A nanobody against the sulfur carrier protein ThiS

The binder covers a face of bacterial ThiS where short strands expose small hydrophobic side chains, bordered by arginines, glutamates and the protein's C-terminal tail. It is a nanobody of 125 residues, numbered sequentially rather than by an antibody scheme. All structures and effects on binding described here come from computer prediction, not from laboratory measurement.

Target sequence: MTTRLDSPLPQSPALDGEREIRLNGAPHRIPPSVGTLLQLVESVGCDPRAVAVEVNGAIVRRANLALTAVGAGDSVEIVRFVQGG

Starting binder: EVQLVESGGGLVQPGGSLRLSCAASGFTFSNYYDAWFRQAPGKEREGVSGINNRDGSTYYADSVKGRFTISSDNAKNTVYLQMNSLRPEDTAVYYCARFELEDVDGELLPDSIYWGKGTLVTVSS

The predicted pose of the binder on its target:
Amino acid sequence: MTTRLDSPLPQSPALDGEREIRLNGAPHRIPPSVGTLLQLVESVGCDPRAVAVEVNGAIVRRANLALTAVGAGDSVEIVRFVQGG
Amino acid sequence: EVQLVESGGGLVQPGGSLRLSCAASGFTFSNYYDAWFRQAPGKEREGVSGINNRDGSTYYADSVKGRFTISSDNAKNTVYLQMNSLRPEDTAVYYCARFELEDVDGELLPDSIYWGKGTLVTVSS
Repeated sequence: MTTRLDSPLPQSPALDGEREIRLNGAPHRIPPSVGTLLQLVESVGCDPRAVAVEVNGAIVRRANLALTAVGAGDSVEIVRFVQGG
Repeated sequence: EVQLVESGGGLVQPGGSLRLSCAASGFTFSNYYDAWFRQAPGKEREGVSGINNRDGSTYYADSVKGRFTISSDNAKNTVYLQMNSLRPEDTAVYYCARFELEDVDGELLPDSIYWGKGTLVTVSS
């Protein structure tokens, strides 16, 4: 983990503003560009049309994914809808 | 209110069989998909099997194909998982789940999921 220093040094935008959540039971870091559950679902390679999502034990329906913020310390479950023969 | 209640878990020797049941009540959606998930200690929860309520089509994870059979009794609003030829690696808490499906432009998509409390299956000598 790198802290900011007093001396002038290049900003590291990939590390600044990152937050940590629990995703499917494991620690997961999210960049500042991921602010909503929809963005989170897409950032982990899931199809938002093919998942069910819970945050802190509560269902978040698909229409609300883009309207729901994800923040540090959230516990997020992304459950893939599995179908086939 | 909606409810899923699992039963049928227990201790069984390798090679044995168990039948899990999941009784659903209080649901009003006409399109849904029932599934079994399992979670072993220290592992991620994984999908095991599922069944579509409308056409009866089924899904099985590769690790259980040929050993597990999912079925439903719509009159009792109950879904079953027949587990045969059980192995120690099948030891887990088994959860019944129901995905409620929404029609979006002619396509049925998951919109929410409901879980039972789980039933423990232990496969040990």

At the start, the binder's CDR3 loop makes most of the contacts. Its Phe99 and Ile113 cover the target's Ala52 and Val79, while its acidic residues pair with the target's Arg49, Arg61 and Arg62. CDR1 and CDR2 meet the tail, and the framework also touches the strands. Each variant is made from, and compared with, the best design so far, called the working design.

For binding to the target, F99Y+E100D+I113T is predicted to be very harmful. The variant has no reliable pose, so its contacts cannot be read. The edits put hydroxyl groups into the CDR3 side chains covering the target's Ala52 and Val79, and shorten the acid that pairs with its Arg61. Burying polar groups may be costly, but the edits cannot be judged separately.

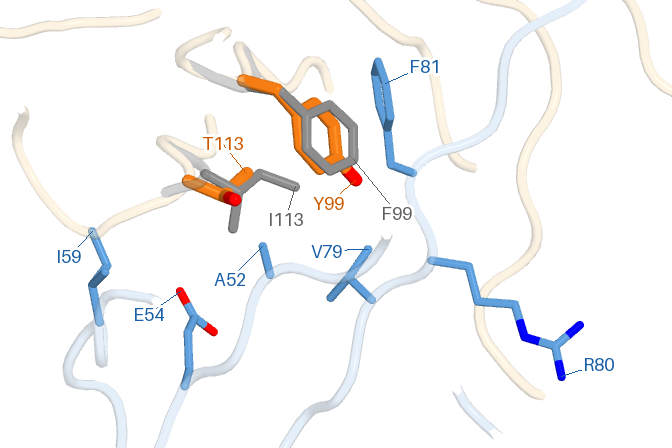
F99Y and I113T, overlaid on the earlier pose near the target's Ala52, Val79 and Phe81, with old side chains gray, new ones orange and target residues blue. Here and below, any dashes link polar atoms that lie close in one sampled model; a bond that most other predictions lack is treated as absent in the text.

Against the working design, the P110K variant loses heavily on predicted affinity. Pro110 in CDR3 rests against the target's Arg49, Ala50, Val51 and Phe81, and with lysine the model cannot place the binder confidently. Proline probably both stiffens the loop and fits this niche, whereas lysine is flexible and brings positive charge near arginines.

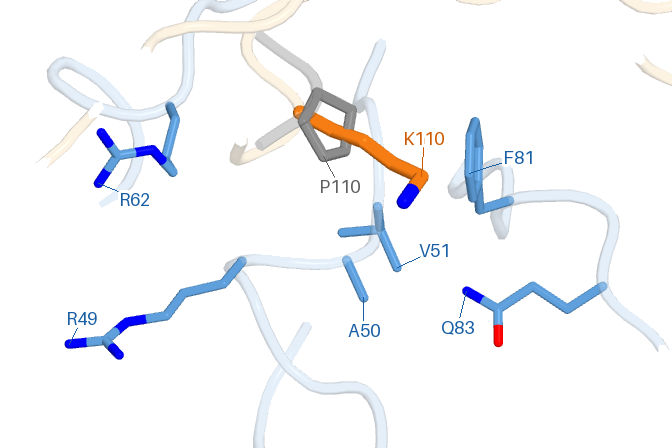
P110K with the target's Arg49, Ala50, Val51, Arg62 and Phe81.

With N52D+E100D+D111V in place, the binder is expected to bind worse. CDR2 position 52 only grazes the target's Gln83 either way. In CDR3, Asp100 and Val111 lose the salt bridges to the target's Arg61, and Val111 also loses a hydrogen bond to its Arg62 backbone. The binder's Glu102 switches from Arg62 to Arg61 and the framework reaches the target's Asn24, but contacts with Arg49 are lost. Disrupted charge pairing is a likely cause.

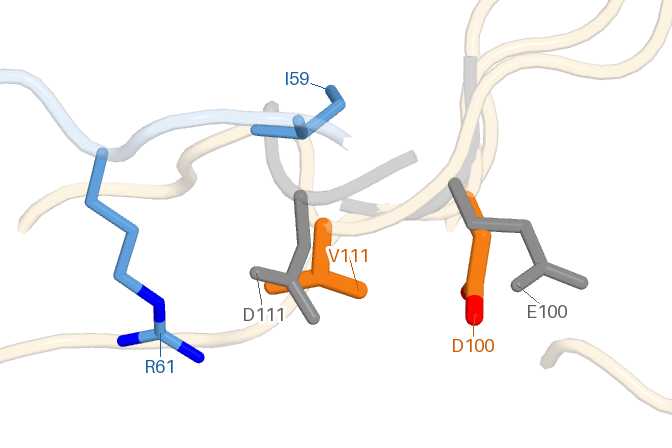
D111V and E100D near the target's Ile59 and Arg61, with the old binder overlaid on the new pose.

For Y33Q+Y59F+E102V, the model expects binding to rise. In CDR1, Gln33 keeps the contact with the target's Phe81 and the hydrogen bond to its Val82 backbone, but leaves Gln83. In CDR2, Phe59 stays on the target's Gln83 and Gly84. Val102 in CDR3 gives up a salt bridge to the target's Arg62, against which the binder's Asp111 now packs, and framework Trp115 gains a hydrogen bond to the target's Glu54. No single edit can be credited, and all three enter the working design.

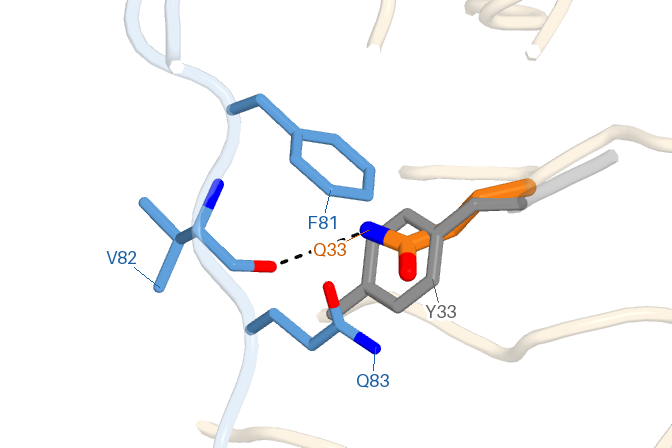
Y33Q with the target's Phe81, Val82 and Gln83.

Q33W is predicted to be harmful to binding. Tryptophan touches the target's Phe81 and Gln83, but the hydrogen bond to its Val82 backbone disappears, as does the bond from the binder's Trp115 to the target's Glu54. A well-placed polar group seems worth more here than a larger ring.

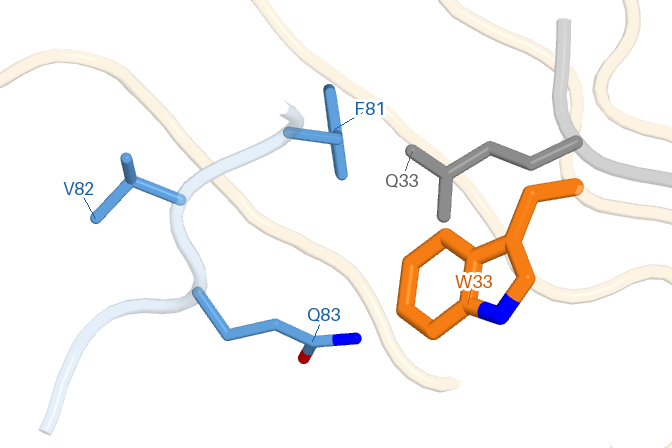
Q33W with the target's Phe81, Val82 and Gln83.

The I113V variant ties with the working design on predicted affinity. Valine, one carbon shorter, keeps the target's Ala52 but no longer reaches its Glu54 or Val79. New framework contacts may compensate, as the binder's Phe37 meets the target's Val82 and its Arg45 pairs with the target's Glu77. Ile113 stays.

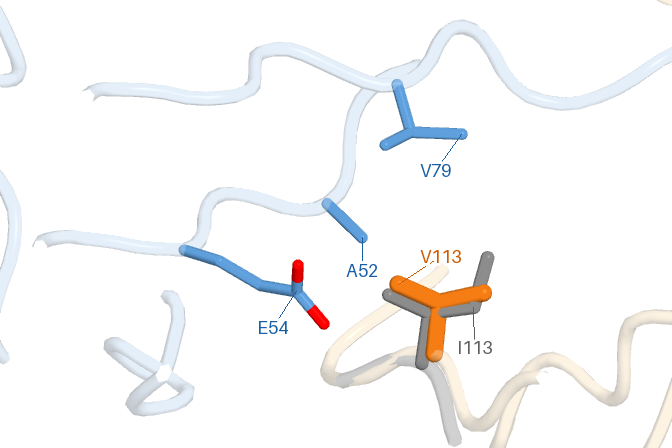
I113V with the target's Ala52, Glu54 and Val79.

With Q33Y+D105E+I113L in place, the binder is expected to bind far worse. Tyr33 keeps the glutamine's contacts, and CDR3 position 105 has no lasting contact either way. Leu113 holds the target's Ala52 and Val79 but leaves its Glu54. Elsewhere, the binder's Glu100 parts from the target's Arg61, and its Pro110 lifts off the target's Ala50 and Val51. Leucine's different branching might shift the loop, though the other edits could contribute.

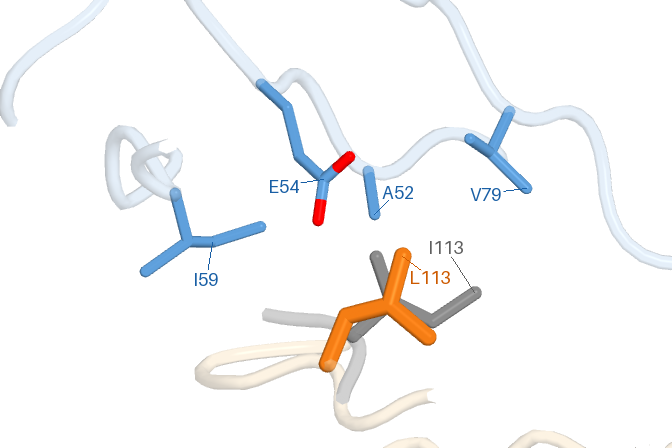
I113L with the target's Ala52, Glu54, Ile59 and Val79.

For F59Y+E107R+S112Y, the model expects binding to fall sharply. In CDR3, Arg107 replaces a salt bridge to the target's Arg49 with a like charge, and bulky Tyr112 touches the target's Arg61 as well as its Ile59. Tyr59 moves from the target's Gln83 and Gly84 to Val82, and the binder's Gln33 loses its hydrogen bond. Repulsion and crowding are both plausible causes.

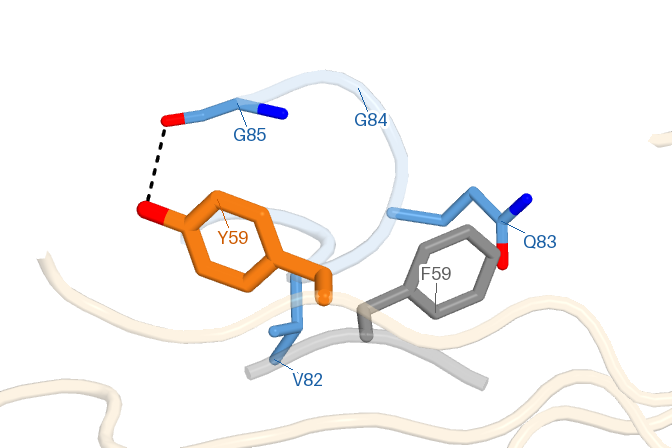
F59Y with the target's tail from Val82 to Gly85.

For binding, Q33V+L101Y+L109Y is predicted to be very damaging, and no dependable pose emerges. Valine lacks the polar group with which Gln33 can bond to the target's Val82 backbone. The tyrosines replace compact CDR3 leucines, Leu101 on the target's Phe81 and Leu109 against its Arg49 and Arg62. The rings may be too large, but none of these edits is tested alone.

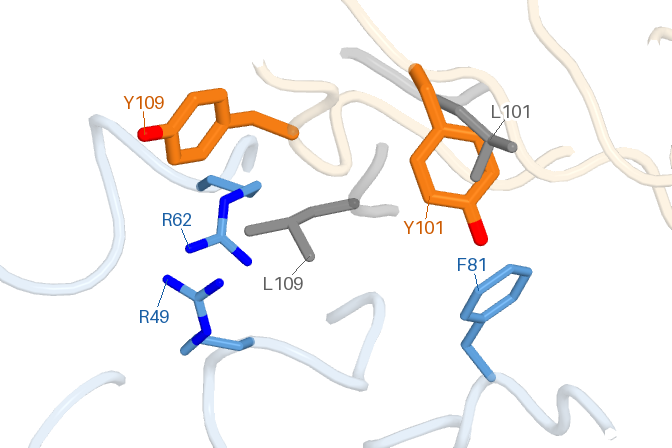
L109Y and L101Y, overlaid on the earlier pose near the target's Arg49, Arg62 and Phe81.

Against the working design, the E100L variant loses on predicted affinity. Leucine cannot replace the salt bridge to the target's Arg61 and finds no lasting contact of its own. The binder's Tyr114 also loses its hydrogen bond to that arginine, which suggests that Glu100 helps hold Arg61 in place for other partners.

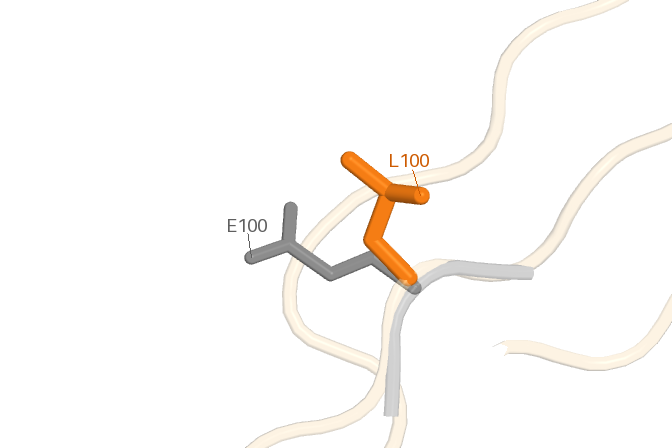
E100L, with the old binder overlaid on the new pose and no target residue near enough to draw.

With F99M+P110G+D111Y in place, predicted binding is much weaker and the binder's placement is uncertain. Methionine removes the ring lying across the target's Ala52, Val79 and Phe81, glycine loosens the loop beside its Ala50 and Val51, and tyrosine removes an acid paired with its Arg61. Any of these losses could matter.

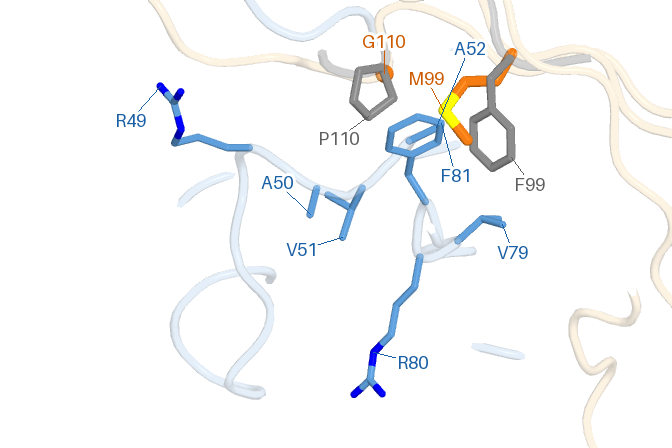
F99M and P110G, overlaid on the earlier pose near the target's Arg49 to Ala52 and Val79 to Phe81.

For F99Y+P110I+Y114P, the model expects binding to drop steeply, again without a trustworthy pose. Isoleucine keeps position 110 hydrophobic but lacks proline's ring, and Tyr99 brings a hydroxyl toward the hydrophobic strands. Pro114 constrains the end of CDR3 and removes a side chain that covers the target's Ile59 and bonds to its Arg61. The result fits a need for Pro110 without isolating it.

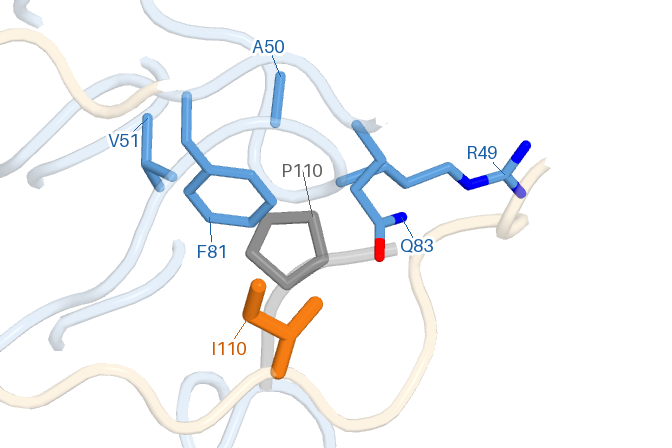
P110I with the target's Arg49, Ala50, Val51 and Phe81.

E107Q+L109I+S112A is predicted to be beneficial for binding. Gln107 trades the salt bridge to the target's Arg49 for a hydrogen bond, Ile109 stays against its Arg49 and Arg62, and Ala112 stays on its Ile59. The binder's Gln33 and Phe37 gain contact with the target's Val82 and its Arg45 pairs with the target's Glu77, while contacts with the target's Glu54 lapse. Alanine may suit hydrophobic Ile59 better than serine does, but the gain belongs to the group, which joins the working design.

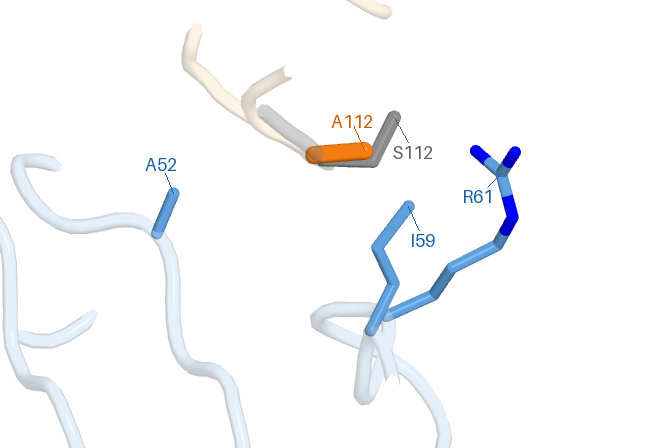
S112A with the target's Ala52, Ile59 and Arg61.

The A112L variant loses to the working design by a wide margin on predicted affinity. Leucine reaches the target's Arg61 as well as its Ile59, but the binder's Glu100 and Tyr114 lose their bonds to that arginine, and the framework salt bridge to the target's Glu77 breaks. As with tyrosine earlier, a large side chain here seems to crowd the interface.

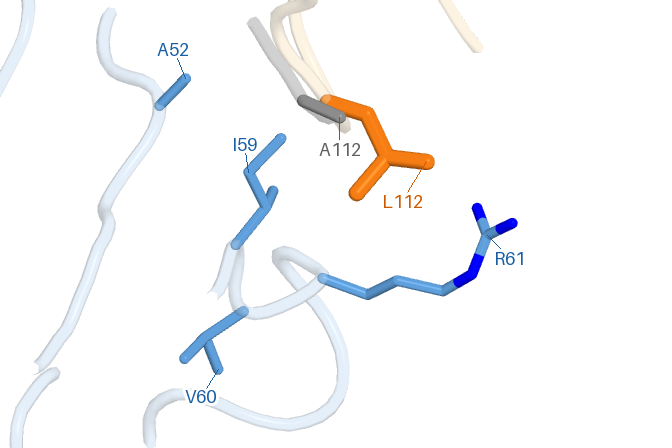
A112L with the target's Ala52, Ile59, Val60 and Arg61.

With F59Y in place, the binder is expected to bind about the same. Both rings lie along the target's Val82, Gln83 and Gly84, so the hydroxyl appears to make little difference. This hints that the other edits mattered more in the earlier variants that changed this position. Phe59 stays.

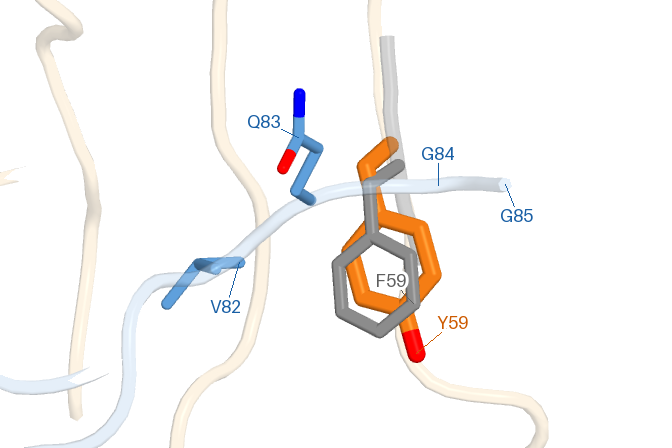
F59Y alongside the target's Val82, Gln83, Gly84 and Gly85.

For R54Y, the model expects binding to rise. This CDR2 position makes no lasting contact with the target as either residue, and the only gain is that the binder's Ile113 again touches the target's Glu54. Removing a positive charge might help near an arginine-rich surface, but the contacts do not explain the result. The working design takes up Tyr54.

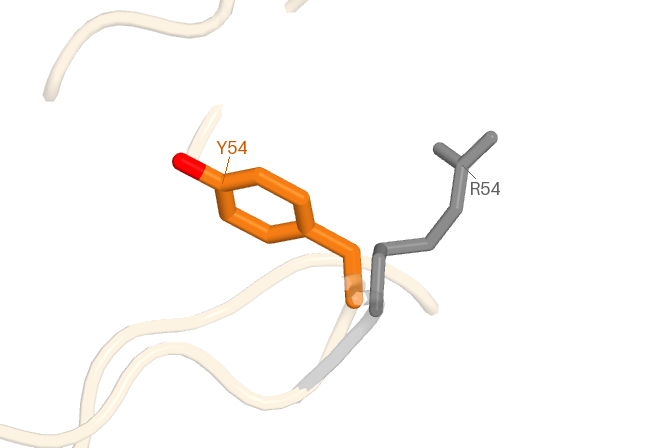
R54Y, with no target residue near enough to draw.

For binding, Q33Y+F59Y+E100D is predicted to be harmful. Asp100 keeps the salt bridge to the target's Arg61 this time. Tyr33 keeps its hydrogen bond but packs against the target's Gln83 instead of Val82, and Tyr59 retains only Val82. The binder's Phe37 and Phe99 lose the target's Val82 and Arg80, respectively. Since F59Y alone made little difference, the other edits or the combination are the likelier cause.

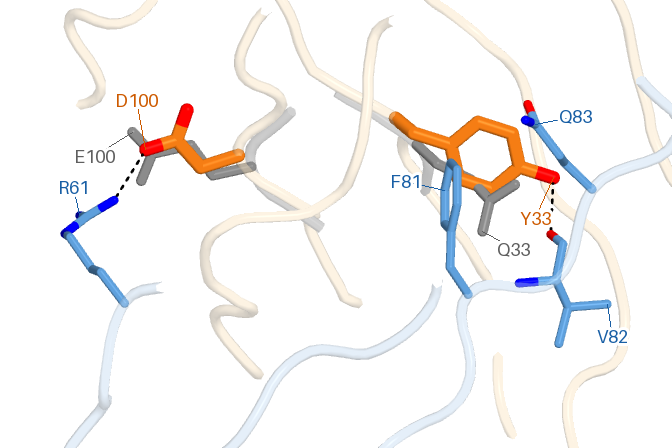
Q33Y and E100D with the target's Arg61, Phe81, Val82 and Gln83.

The best design overall carries Y33Q+R54Y+Y59F+E102V+E107Q+L109I+S112A. It is predicted to bind far better than the starting binder, with a confidently modelled interface.

Final binder: EVQLVESGGGLVQPGGSLRLSCAASGFTFSNYQDAWFRQAPGKEREGVSGINNYDGSTFYADSVKGRFTISSDNAKNTVYLQMNSLRPEDTAVYYCARFELVDVDGQLIPDAIYWGKGTLVTVSS

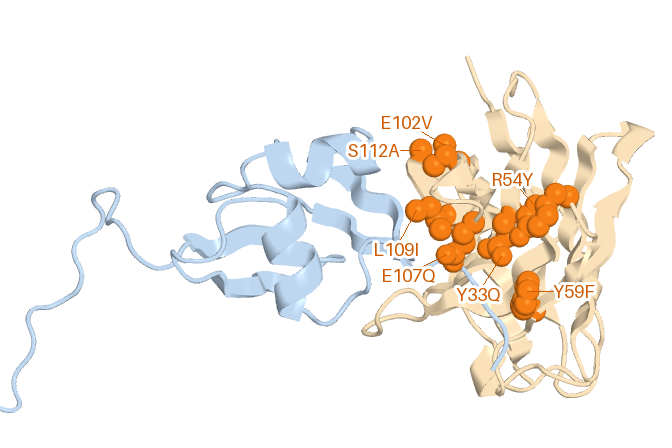
The whole final complex, with the target pale blue, the binder pale orange and the side chains that differ from the start as orange spheres.

The predictions favor a binder that covers the target's Ala52, Val79 and Phe81 with hydrophobic side chains, here Phe99, Leu101 and isoleucine or valine at 113, and keeps Pro110 against the target's Ala50 and Val51. They favor acids facing the target's Arg61, supplied by Glu100 and Asp111 with support from Tyr114, and a small residue at binder position 112 beside the target's Ile59. Along the tail, they favor glutamine at binder position 33, bonding to the target's Val82 backbone, and either phenylalanine or tyrosine at 59. Not every arginine needs its own salt bridge, since neutral residues at binder positions 102 and 107 appear in improved variants.

Single edits argue against lysine at binder position 110 and leucine at 112 most strongly, and also against tryptophan at 33 and leucine at 100. Combined edits give less certain warnings against replacing Phe99 or Asp111, putting large rings at 101 or 109, and facing the target's Arg49 with a positive charge.